The target is a single-stranded DNA-binding protein from Acidovorax, or possibly one domain of it.

Target sequence: MSAPAWGMPMFDVLLSGRLRGGAQLRTASNGSPFATFRLAAASKTGESLLCSCVSFSQSVIDVVKELGDGDSLAVSGEAAISTWHGQDGVARLGLDVTAYAVLSAYHVGRKRAPAATAASRAGAQQ

Starting antibody Fv, with each chain numbered sequentially: VH: EVQLQQSGTVLARPGASVKMSCEASGYTSTSADIHWVKQRPGQGLEWIGAIDLSDGDASYIQKFKGKAKLTAVTSTTSVYMELSSLTNEDSAVYYCTLDEDMNLLEYWGQGTLVTVSA VL: EIVLTQSPVTLSVTPGDSVSLSCRASRDVHMVLHWFQQTSHESPRLLIKYVDELESGIPSRFSGSGSGTDFTLSINSVETEDFGMYFCQQGFSHLPTFGGGTKLEIK

Computed backbone of the complex, before any changes:
Amino acid sequence: MSAPAWGMPMFDVLLSGRLRGGAQLRTASNGSPFATFRLAAASKTGESLLCSCVSFSQSVIDVVKELGDGDSLAVSGEAAISTWHGQDGVARLGLDVTAYAVLSAYHVGRKRAPAATAASRAGAQQ
Amino acid sequence: EVQLQQSGTVLARPGASVKMSCEASGYTSTSADIHWVKQRPGQGLEWIGAIDLSDGDASYIQKFKGKAKLTAVTSTTSVYMELSSLTNEDSAVYYCTLDEDMNLLEYWGQGTLVTVSA
Amino acid sequence: EIVLTQSPVTLSVTPGDSVSLSCRASRDVHMVLHWFQQTSHESPRLLIKYVDELESGIPSRFSGSGSGTDFTLSINSVETEDFGMYFCQQGFSHLPTFGGGTKLEIK
Repeated sequence: MSAPAWGMPMFDVLLSGRLRGGAQLRTASNGSPFATFRLAAASKTGESLLCSCVSFSQSVIDVVKELGDGDSLAVSGEAAISTWHGQDGVARLGLDVTAYAVLSAYHVGRKRAPAATAASRAGAQQ
Repeated sequence: EVQLQQSGTVLARPGASVKMSCEASGYTSTSADIHWVKQRPGQGLEWIGAIDLSDGDASYIQKFKGKAKLTAVTSTTSVYMELSSLTNEDSAVYYCTLDEDMNLLEYWGQGTLVTVSA
Repeated sequence: EIVLTQSPVTLSVTPGDSVSLSCRASRDVHMVLHWFQQTSHESPRLLIKYVDELESGIPSRFSGSGSGTDFTLSINSVETEDFGMYFCQQGFSHLPTFGGGTKLEIK
């Protein structure tokens, strides 16, 4: 055996998902900024993995402050697994994430209009 | 102003079930959750589970799996918790709380007292 | 599950004393640590969110500090309405947990 009593293991992740709610921007008493936010990471089957995220990285903070509910975000960071149970008794997994960097971010609206350019002004008037 | 109104005191016998309500108003978040917390007399706060107000998805800690059932009414802001197979250990005050952030249990209902006695 | 250990379990003081209450987490909760007050026969009330941010309507004699796994709630000049239970709560994990509480009682 010799397995010691350890805390929950941490591991590196690359995560992509949609924001649930907006990011909350905070300042610690020492003046350091941080952000908290939640991601719903979708699988191929449409099931969601819930990720509770915090970041002290200015590059992450600068991006998430411009995002809102339902916007797309991909981050790299460190995670620990947390578990809970649904009414069906099946264990479900979530991630407790410290985000270090943004890999991509997009605003997601009801319907995205095509980008208009000066050369295609007539087309942008659809 | 956020307000949470809970249903009144329940007296029950062992083996019965009880259903209590929590009605939340005044919040604006599209991703709000209602959390439920148990407190036995003279004891601390024990998290039971939460329900997502947007889709009714519920989650529970292992201890309350099969004991508690959370439901939400899609046409209102009402959430219900049903406790089944009651024992003396279920005698407690049960609070609902509103979370509009990442597990910040900011606003609390007044509590529902459940007393289980033979 | 993240375990929060509060100390002392009971703290007996005279009104006017200044006190500090401790909350220690089993692992880093990354500033997602909140403090609640519960006086007799009432619901818990949020005092401080995210370690040191005072909730609206809470007197300035309450303050919070800490980082990582060690957090402190301070009450400068305890008033008679402050006696009761104090709980810390972490929200970093999907499974929020509470500390066991510190009872602040009159000496």

Structures and outcomes alike are computed, so any change in binding described here is a prediction rather than a measurement.

The first candidate, H:D33N, ranks about level with the starting design, which serves as the reference (H: and L: mark the antibody's heavy and light chains, and residues without a prefix are the target's). In CDR-H1, H:D33 forms salt bridges with R20 and R38. Asparagine has much the same shape but no charge, and it only grazes R38. Elsewhere, H:N103 gains a hydrogen bond to R38 and L:H30 settles against T98. These new contacts may offset the lost charge pairing, or the salt bridges may be worth little once the cost of shedding water is paid. The aspartate stays.

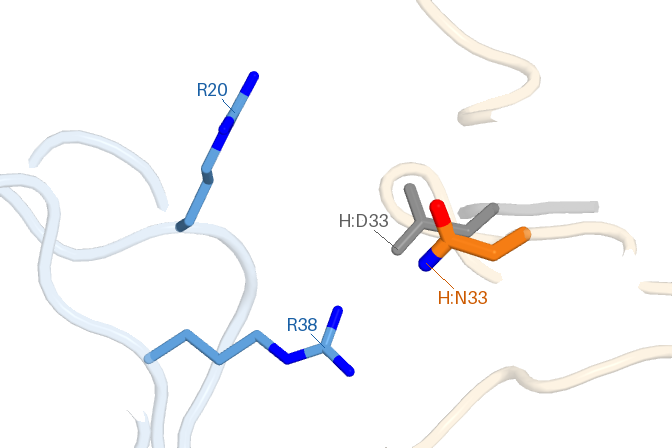
H:D33N beside R20 and R38, with the old side chain in gray, the new one in orange and target residues in blue. These views use one predicted model apiece and draw its polar contacts as dashes; the discussion ignores those that don't recur across predictions.

With L:D52Q, predicted affinity is essentially unchanged. This CDR-L2 aspartate rests against S29, in a target loop, and hydrogen-bonds to both its side chain and its backbone. The longer, neutral glutamine still touches S29 but bonds to the backbone of T27 instead, while H:M102 loses its contact with C53. One polar arrangement seems to replace another for no net gain, and the edit is not kept.

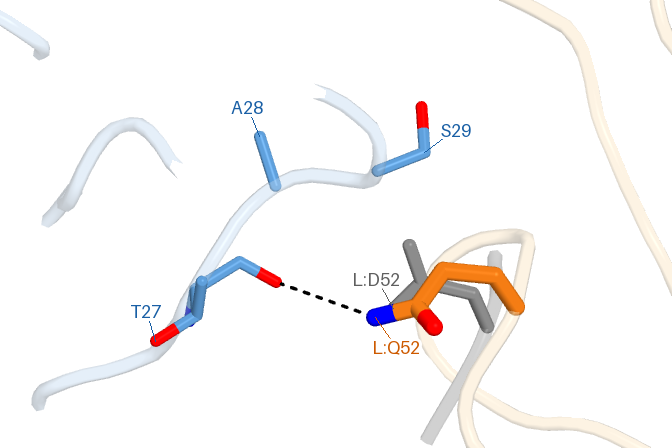
L:D52Q with target residues T27, A28 and S29.

L:R27H also scores about the same as the reference. The arginine, in CDR-L1, makes only glancing contact with M8, M10, A80 and D96. Histidine lies against G7 and M8 and hydrogen-bonds to the M8 backbone. The fit looks closer, but a bond to a possibly mobile segment near the target's N-terminus may contribute little. The reference keeps its arginine.

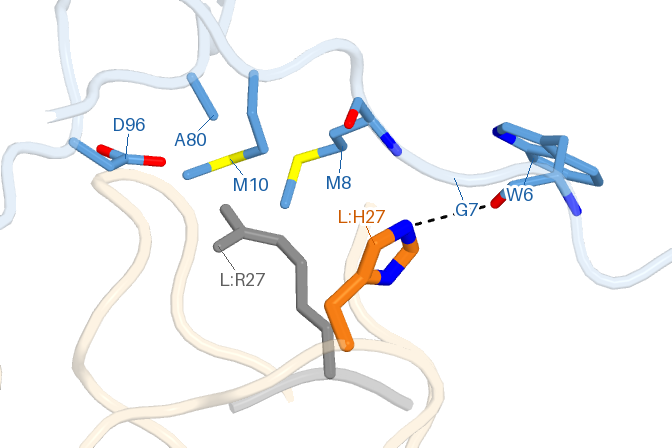
L:R27H near target residues G7, M8, M10, A80 and D96.

The candidate carrying L:Y50E is expected to be a far weaker binder. In the reference, this CDR-L2 tyrosine lies against R26 and F34, where an aromatic ring suits both the flat guanidinium group and the phenyl ring. Glutamate might seem a natural partner for R26, but the complex cannot be modelled reliably with it, so there are no new contacts to interpret. Losing the ring and adding a charge next to F34 are plausible causes. The edit is dropped.

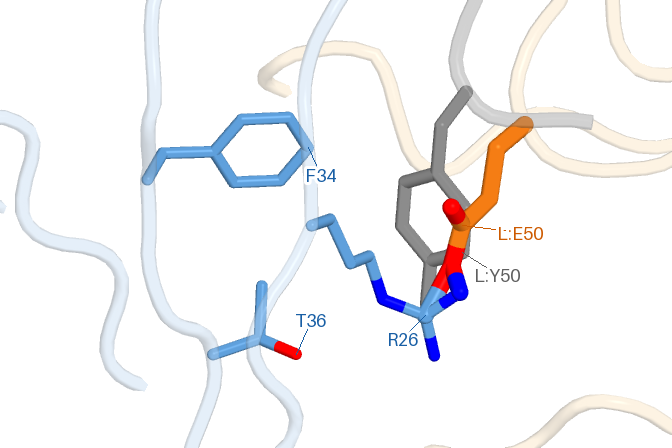
L:Y50E and the nearby target residues R26, F34 and T36.

H:S31P leaves the ranking about where it was. The CDR-H1 serine touches R20 and hydrogen-bonds to the backbone of G21. Proline has no hydroxyl and gives up that bond, but its ring sits against both R20 and G21. Close contact apparently serves as well as the hydrogen bond here, and the reference is unchanged.

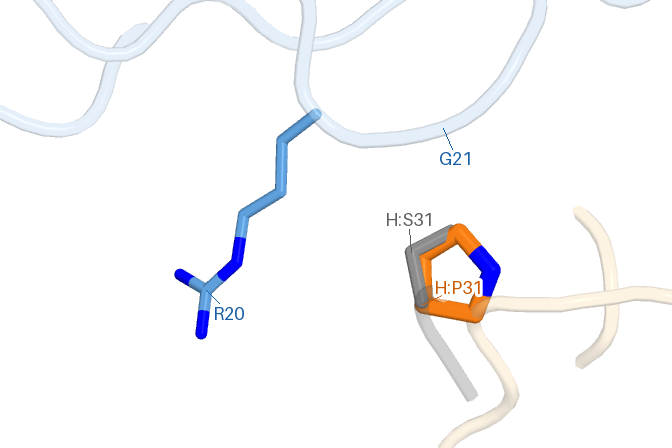
H:S31P next to target residues R20 and G21.

L:S93I is expected to reduce affinity sharply. The serine, in CDR-L3, hydrogen-bonds to D96 on a target strand, and its neighbours L:F92 and L:H94 contact the same residue. Isoleucine is bulkier, branched and unable to donate a side-chain hydrogen bond, and no dependable model of the complex emerges. It may crowd this closely fitted loop or leave the D96 carboxylate poorly satisfied. The serine is retained.

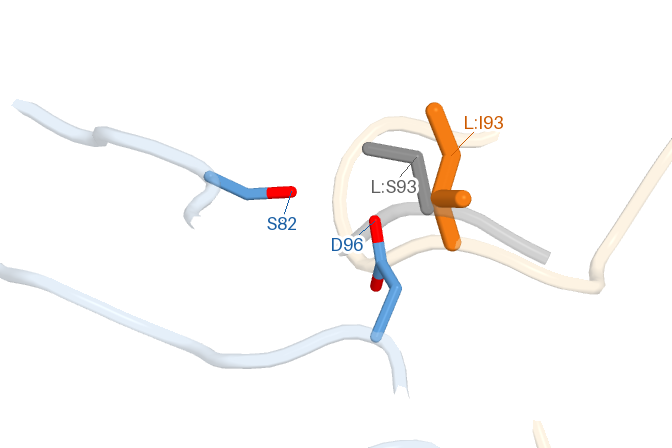
L:S93I with target residues S82 and D96.

H:D101E ranks far higher than the reference. The CDR-H3 aspartate lies against Q24 and forms a salt bridge with R26. Glutamate preserves both interactions, and its backbone now hydrogen-bonds to R38. The extra methylene may let the carboxylate reach R26 while the loop adopts a better position beside R38. Some contacts are lost elsewhere: H:Q62 no longer bonds to H85, and L:H94 gives up its bond to the L50 backbone and its contact with C51. The contacts alone therefore do not account for the size of the predicted gain. This candidate becomes the reference.

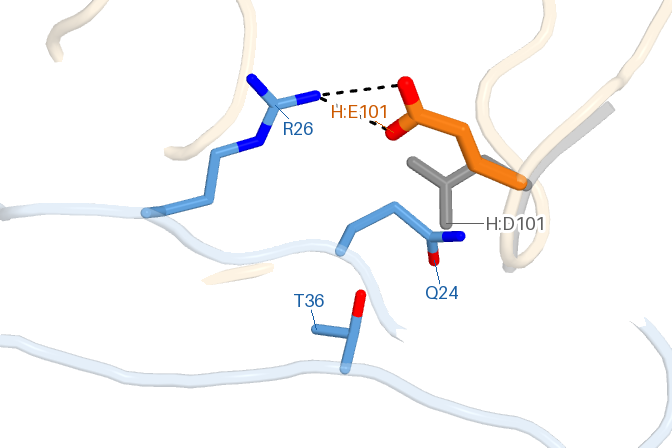
H:D101E among target residues Q24, R26 and T36.

On this background, L:H30L makes no appreciable difference to predicted binding. The CDR-L1 histidine rests on V54 and F56, a hydrophobic patch that should also suit leucine. Leucine does cover both and reaches T98 as well, although the backbone bond from H:E101 to R38 disappears. The patch seems to accept either side chain, and the histidine stays.

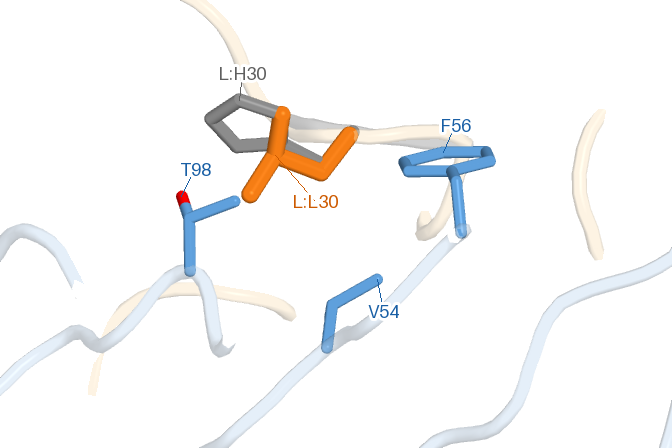
L:H30L against target residues V54, F56 and T98.

L:Y50A scores below the reference. Where tyrosine covers R26 and F34, alanine touches only R26. The heavy chain's contacts shift too: H:D99 gains a salt bridge and H:N103 a hydrogen bond with R38, while the H:S31 backbone loses its bond to that arginine. Alanine adds no charge, so the result suggests that the tyrosine side chain is valuable in itself and that the glutamate's charge was not the only problem at this position. The edit is discarded.

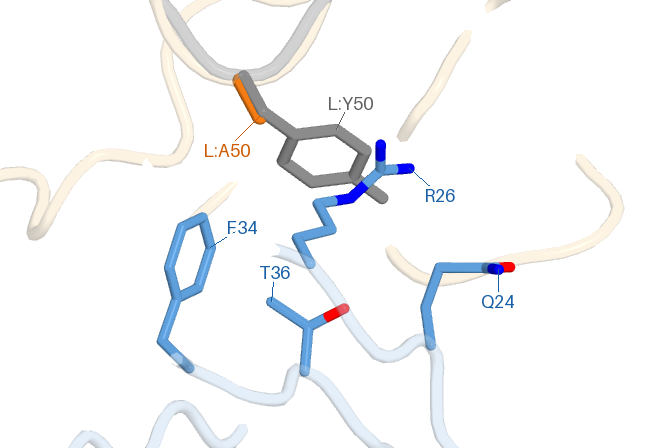
L:Y50A with target residues Q24, R26, F34 and T36.

L:D52E is expected to enhance affinity. Like aspartate, glutamate touches S29 and hydrogen-bonds to its side chain and backbone, and the longer residue also lies against A28. Glutamine, tried on the starting design, has the same length but gave up the S29 bonds and brought no gain. The benefit therefore probably comes from combining extra reach with a carboxylate that can accept hydrogen bonds from this loop. The edit joins H:D101E in the reference.

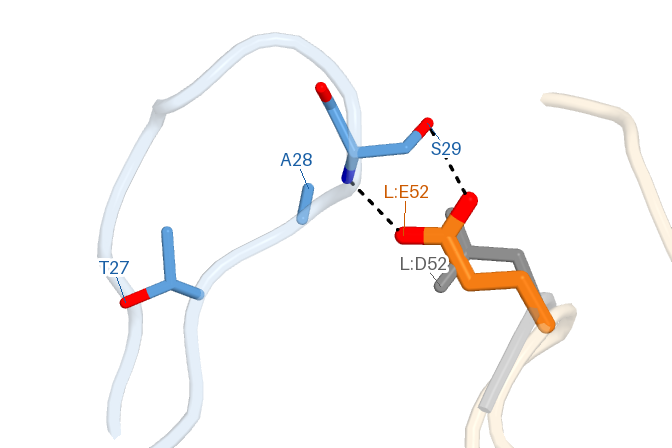
L:D52E beside target residues T27, A28 and S29.

The candidate with L:L95P is expected to be a stronger binder than that double mutant. The CDR-L3 leucine has no persistent contact with the target, and proline merely brushes T83 and W84. The clearer change is next door, where the backbone of L:H94 exchanges its hydrogen bond to D96 for one to S82. Proline restricts the backbone and is common at this point in kappa light chains, so it may help by holding the loop in a shape that suits the target. It is carried forward, giving a reference with three edits.

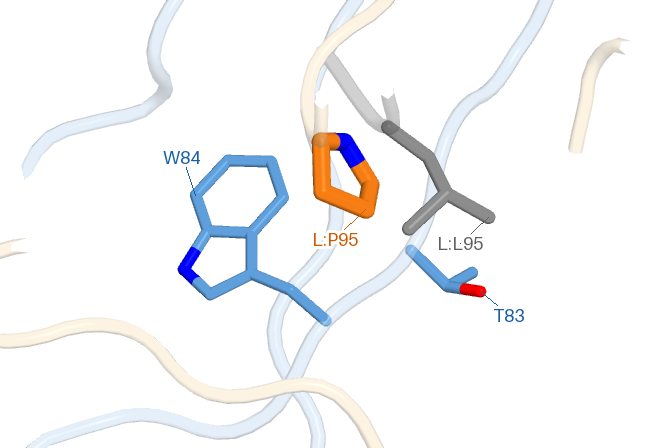
L:L95P near target residues T83 and W84.

Tried again in this setting, L:H30L ranks neither clearly higher nor clearly lower. Here the histidine hydrogen-bonds to T98 in addition to covering V54 and F56. Leucine contacts all three but cannot make the bond. The matching outcomes on two backgrounds suggest that covering the patch matters more than the polar contact. The edit is again left out.

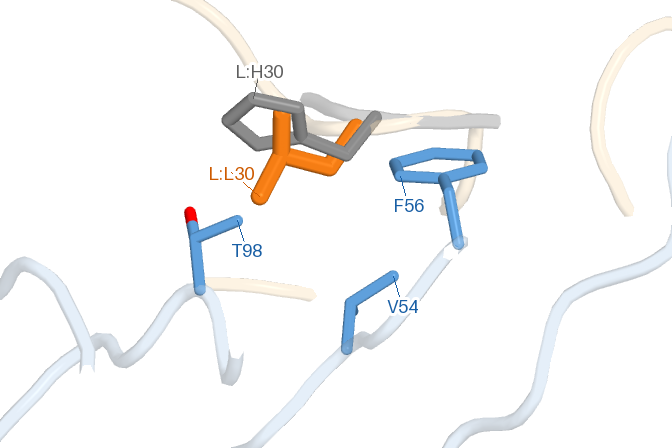
L:H30L with target residues V54, F56 and T98.

A second candidate with L:S93I scores far below the current reference. Serine still hydrogen-bonds to D96, and isoleucine once more leaves the binding mode unresolved. The accumulated edits, including the nearby proline, do not make the substitution tolerable. A small polar residue appears important here, though isoleucine alone cannot separate the effect of size from that of the missing hydroxyl. The serine remains.

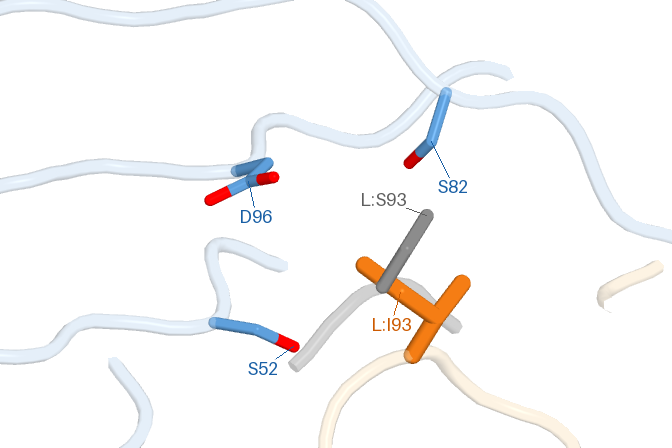
L:S93I among target residues S52, S82 and D96.

L:Y50D is expected to reduce affinity. Aspartate maintains contact with R26 and F34 and even adds a salt bridge to R26, while L:E53 no longer lies closely against that arginine. R26 already has acidic partners in H:E101 and L:E53, so another may add little, and a small carboxylate is a poor substitute for a ring beside F34. Glutamate, alanine and aspartate all rank lower at this position, which points to the loss of the broad aromatic surface as the shared cause. The tyrosine is kept.

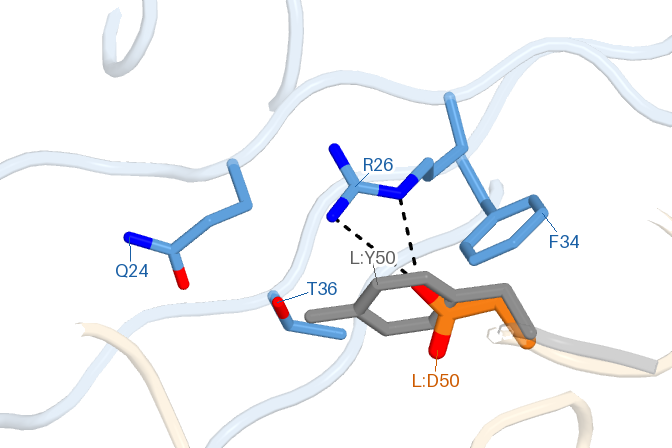
L:Y50D with target residues Q24, R26, F34 and T36.

H:S31N scores on a par with the reference. In this model the serine hydrogen-bonds to the G21 backbone and uses its own backbone to bond to R38. Asparagine instead touches G21 and makes a backbone hydrogen bond to R20. As with proline, the contacts rearrange without moving the prediction, which suggests a tolerant position. The edit is not adopted.

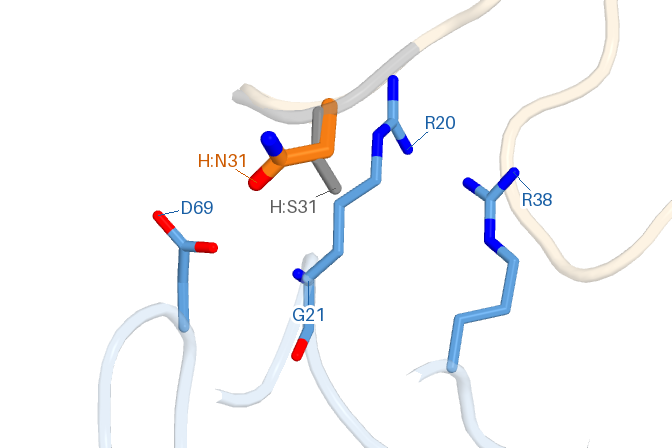
H:S31N near target residues R20, G21, R38 and D69.

H:Y27I is expected to leave affinity much as it is. Neither tyrosine nor isoleucine at this CDR-H1 position makes a lasting contact with the target, so the swap presumably has little bearing on the interface. The reference stands.

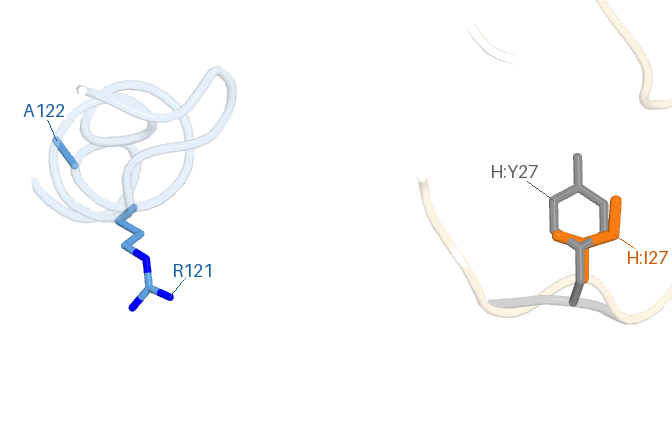
H:Y27I with target residues R121 and A122.

The best design overall is H:D101E/L:D52E/L:L95P. It ranks far higher than the starting design, and its interface is modelled with confidence.

Final sequence: VH: EVQLQQSGTVLARPGASVKMSCEASGYTSTSADIHWVKQRPGQGLEWIGAIDLSDGDASYIQKFKGKAKLTAVTSTTSVYMELSSLTNEDSAVYYCTLDEEMNLLEYWGQGTLVTVSA VL: EIVLTQSPVTLSVTPGDSVSLSCRASRDVHMVLHWFQQTSHESPRLLIKYVEELESGIPSRFSGSGSGTDFTLSINSVETEDFGMYFCQQGFSHPPTFGGGTKLEIK

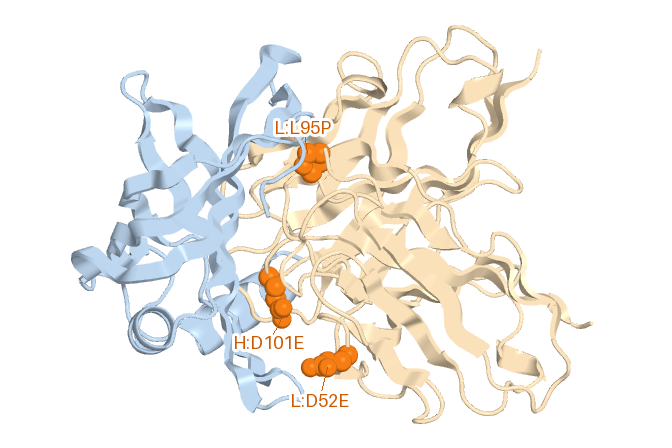
The whole final complex, with the target in pale blue, the binder in pale orange and the side chains that differ from the start as orange spheres.

The predictions favor a binder that meets this target's R26 with both charge and an aromatic surface. Glutamate at H:101 gives the largest predicted gain and pairs with that arginine alongside L:E53, while L:Y50 covers R26 and F34. The S29 loop is best served, among the residues tried, by glutamate at L:52. In CDR-L3, the favored combination is a small hydrogen-bond donor facing D96, as L:S93 provides, and proline at L:95, probably for loop shape.

The V54 and F56 patch accepts histidine or leucine at L:30, and H:27, H:31, H:33 and L:27 tolerate the substitutions tried without benefiting from them. Other parts of the modelled interface are untested, including H:M102 against T36, R38, S52 and C53, L:F92 against V54, D96 and V97, L:H94 against L50 and W84, and the backbone pairing of H:Y60 with H85. The changes to avoid are replacing the L:Y50 ring with a small or acidic side chain, even one that gains a salt bridge, and putting a bulky hydrophobic residue such as isoleucine at L:93.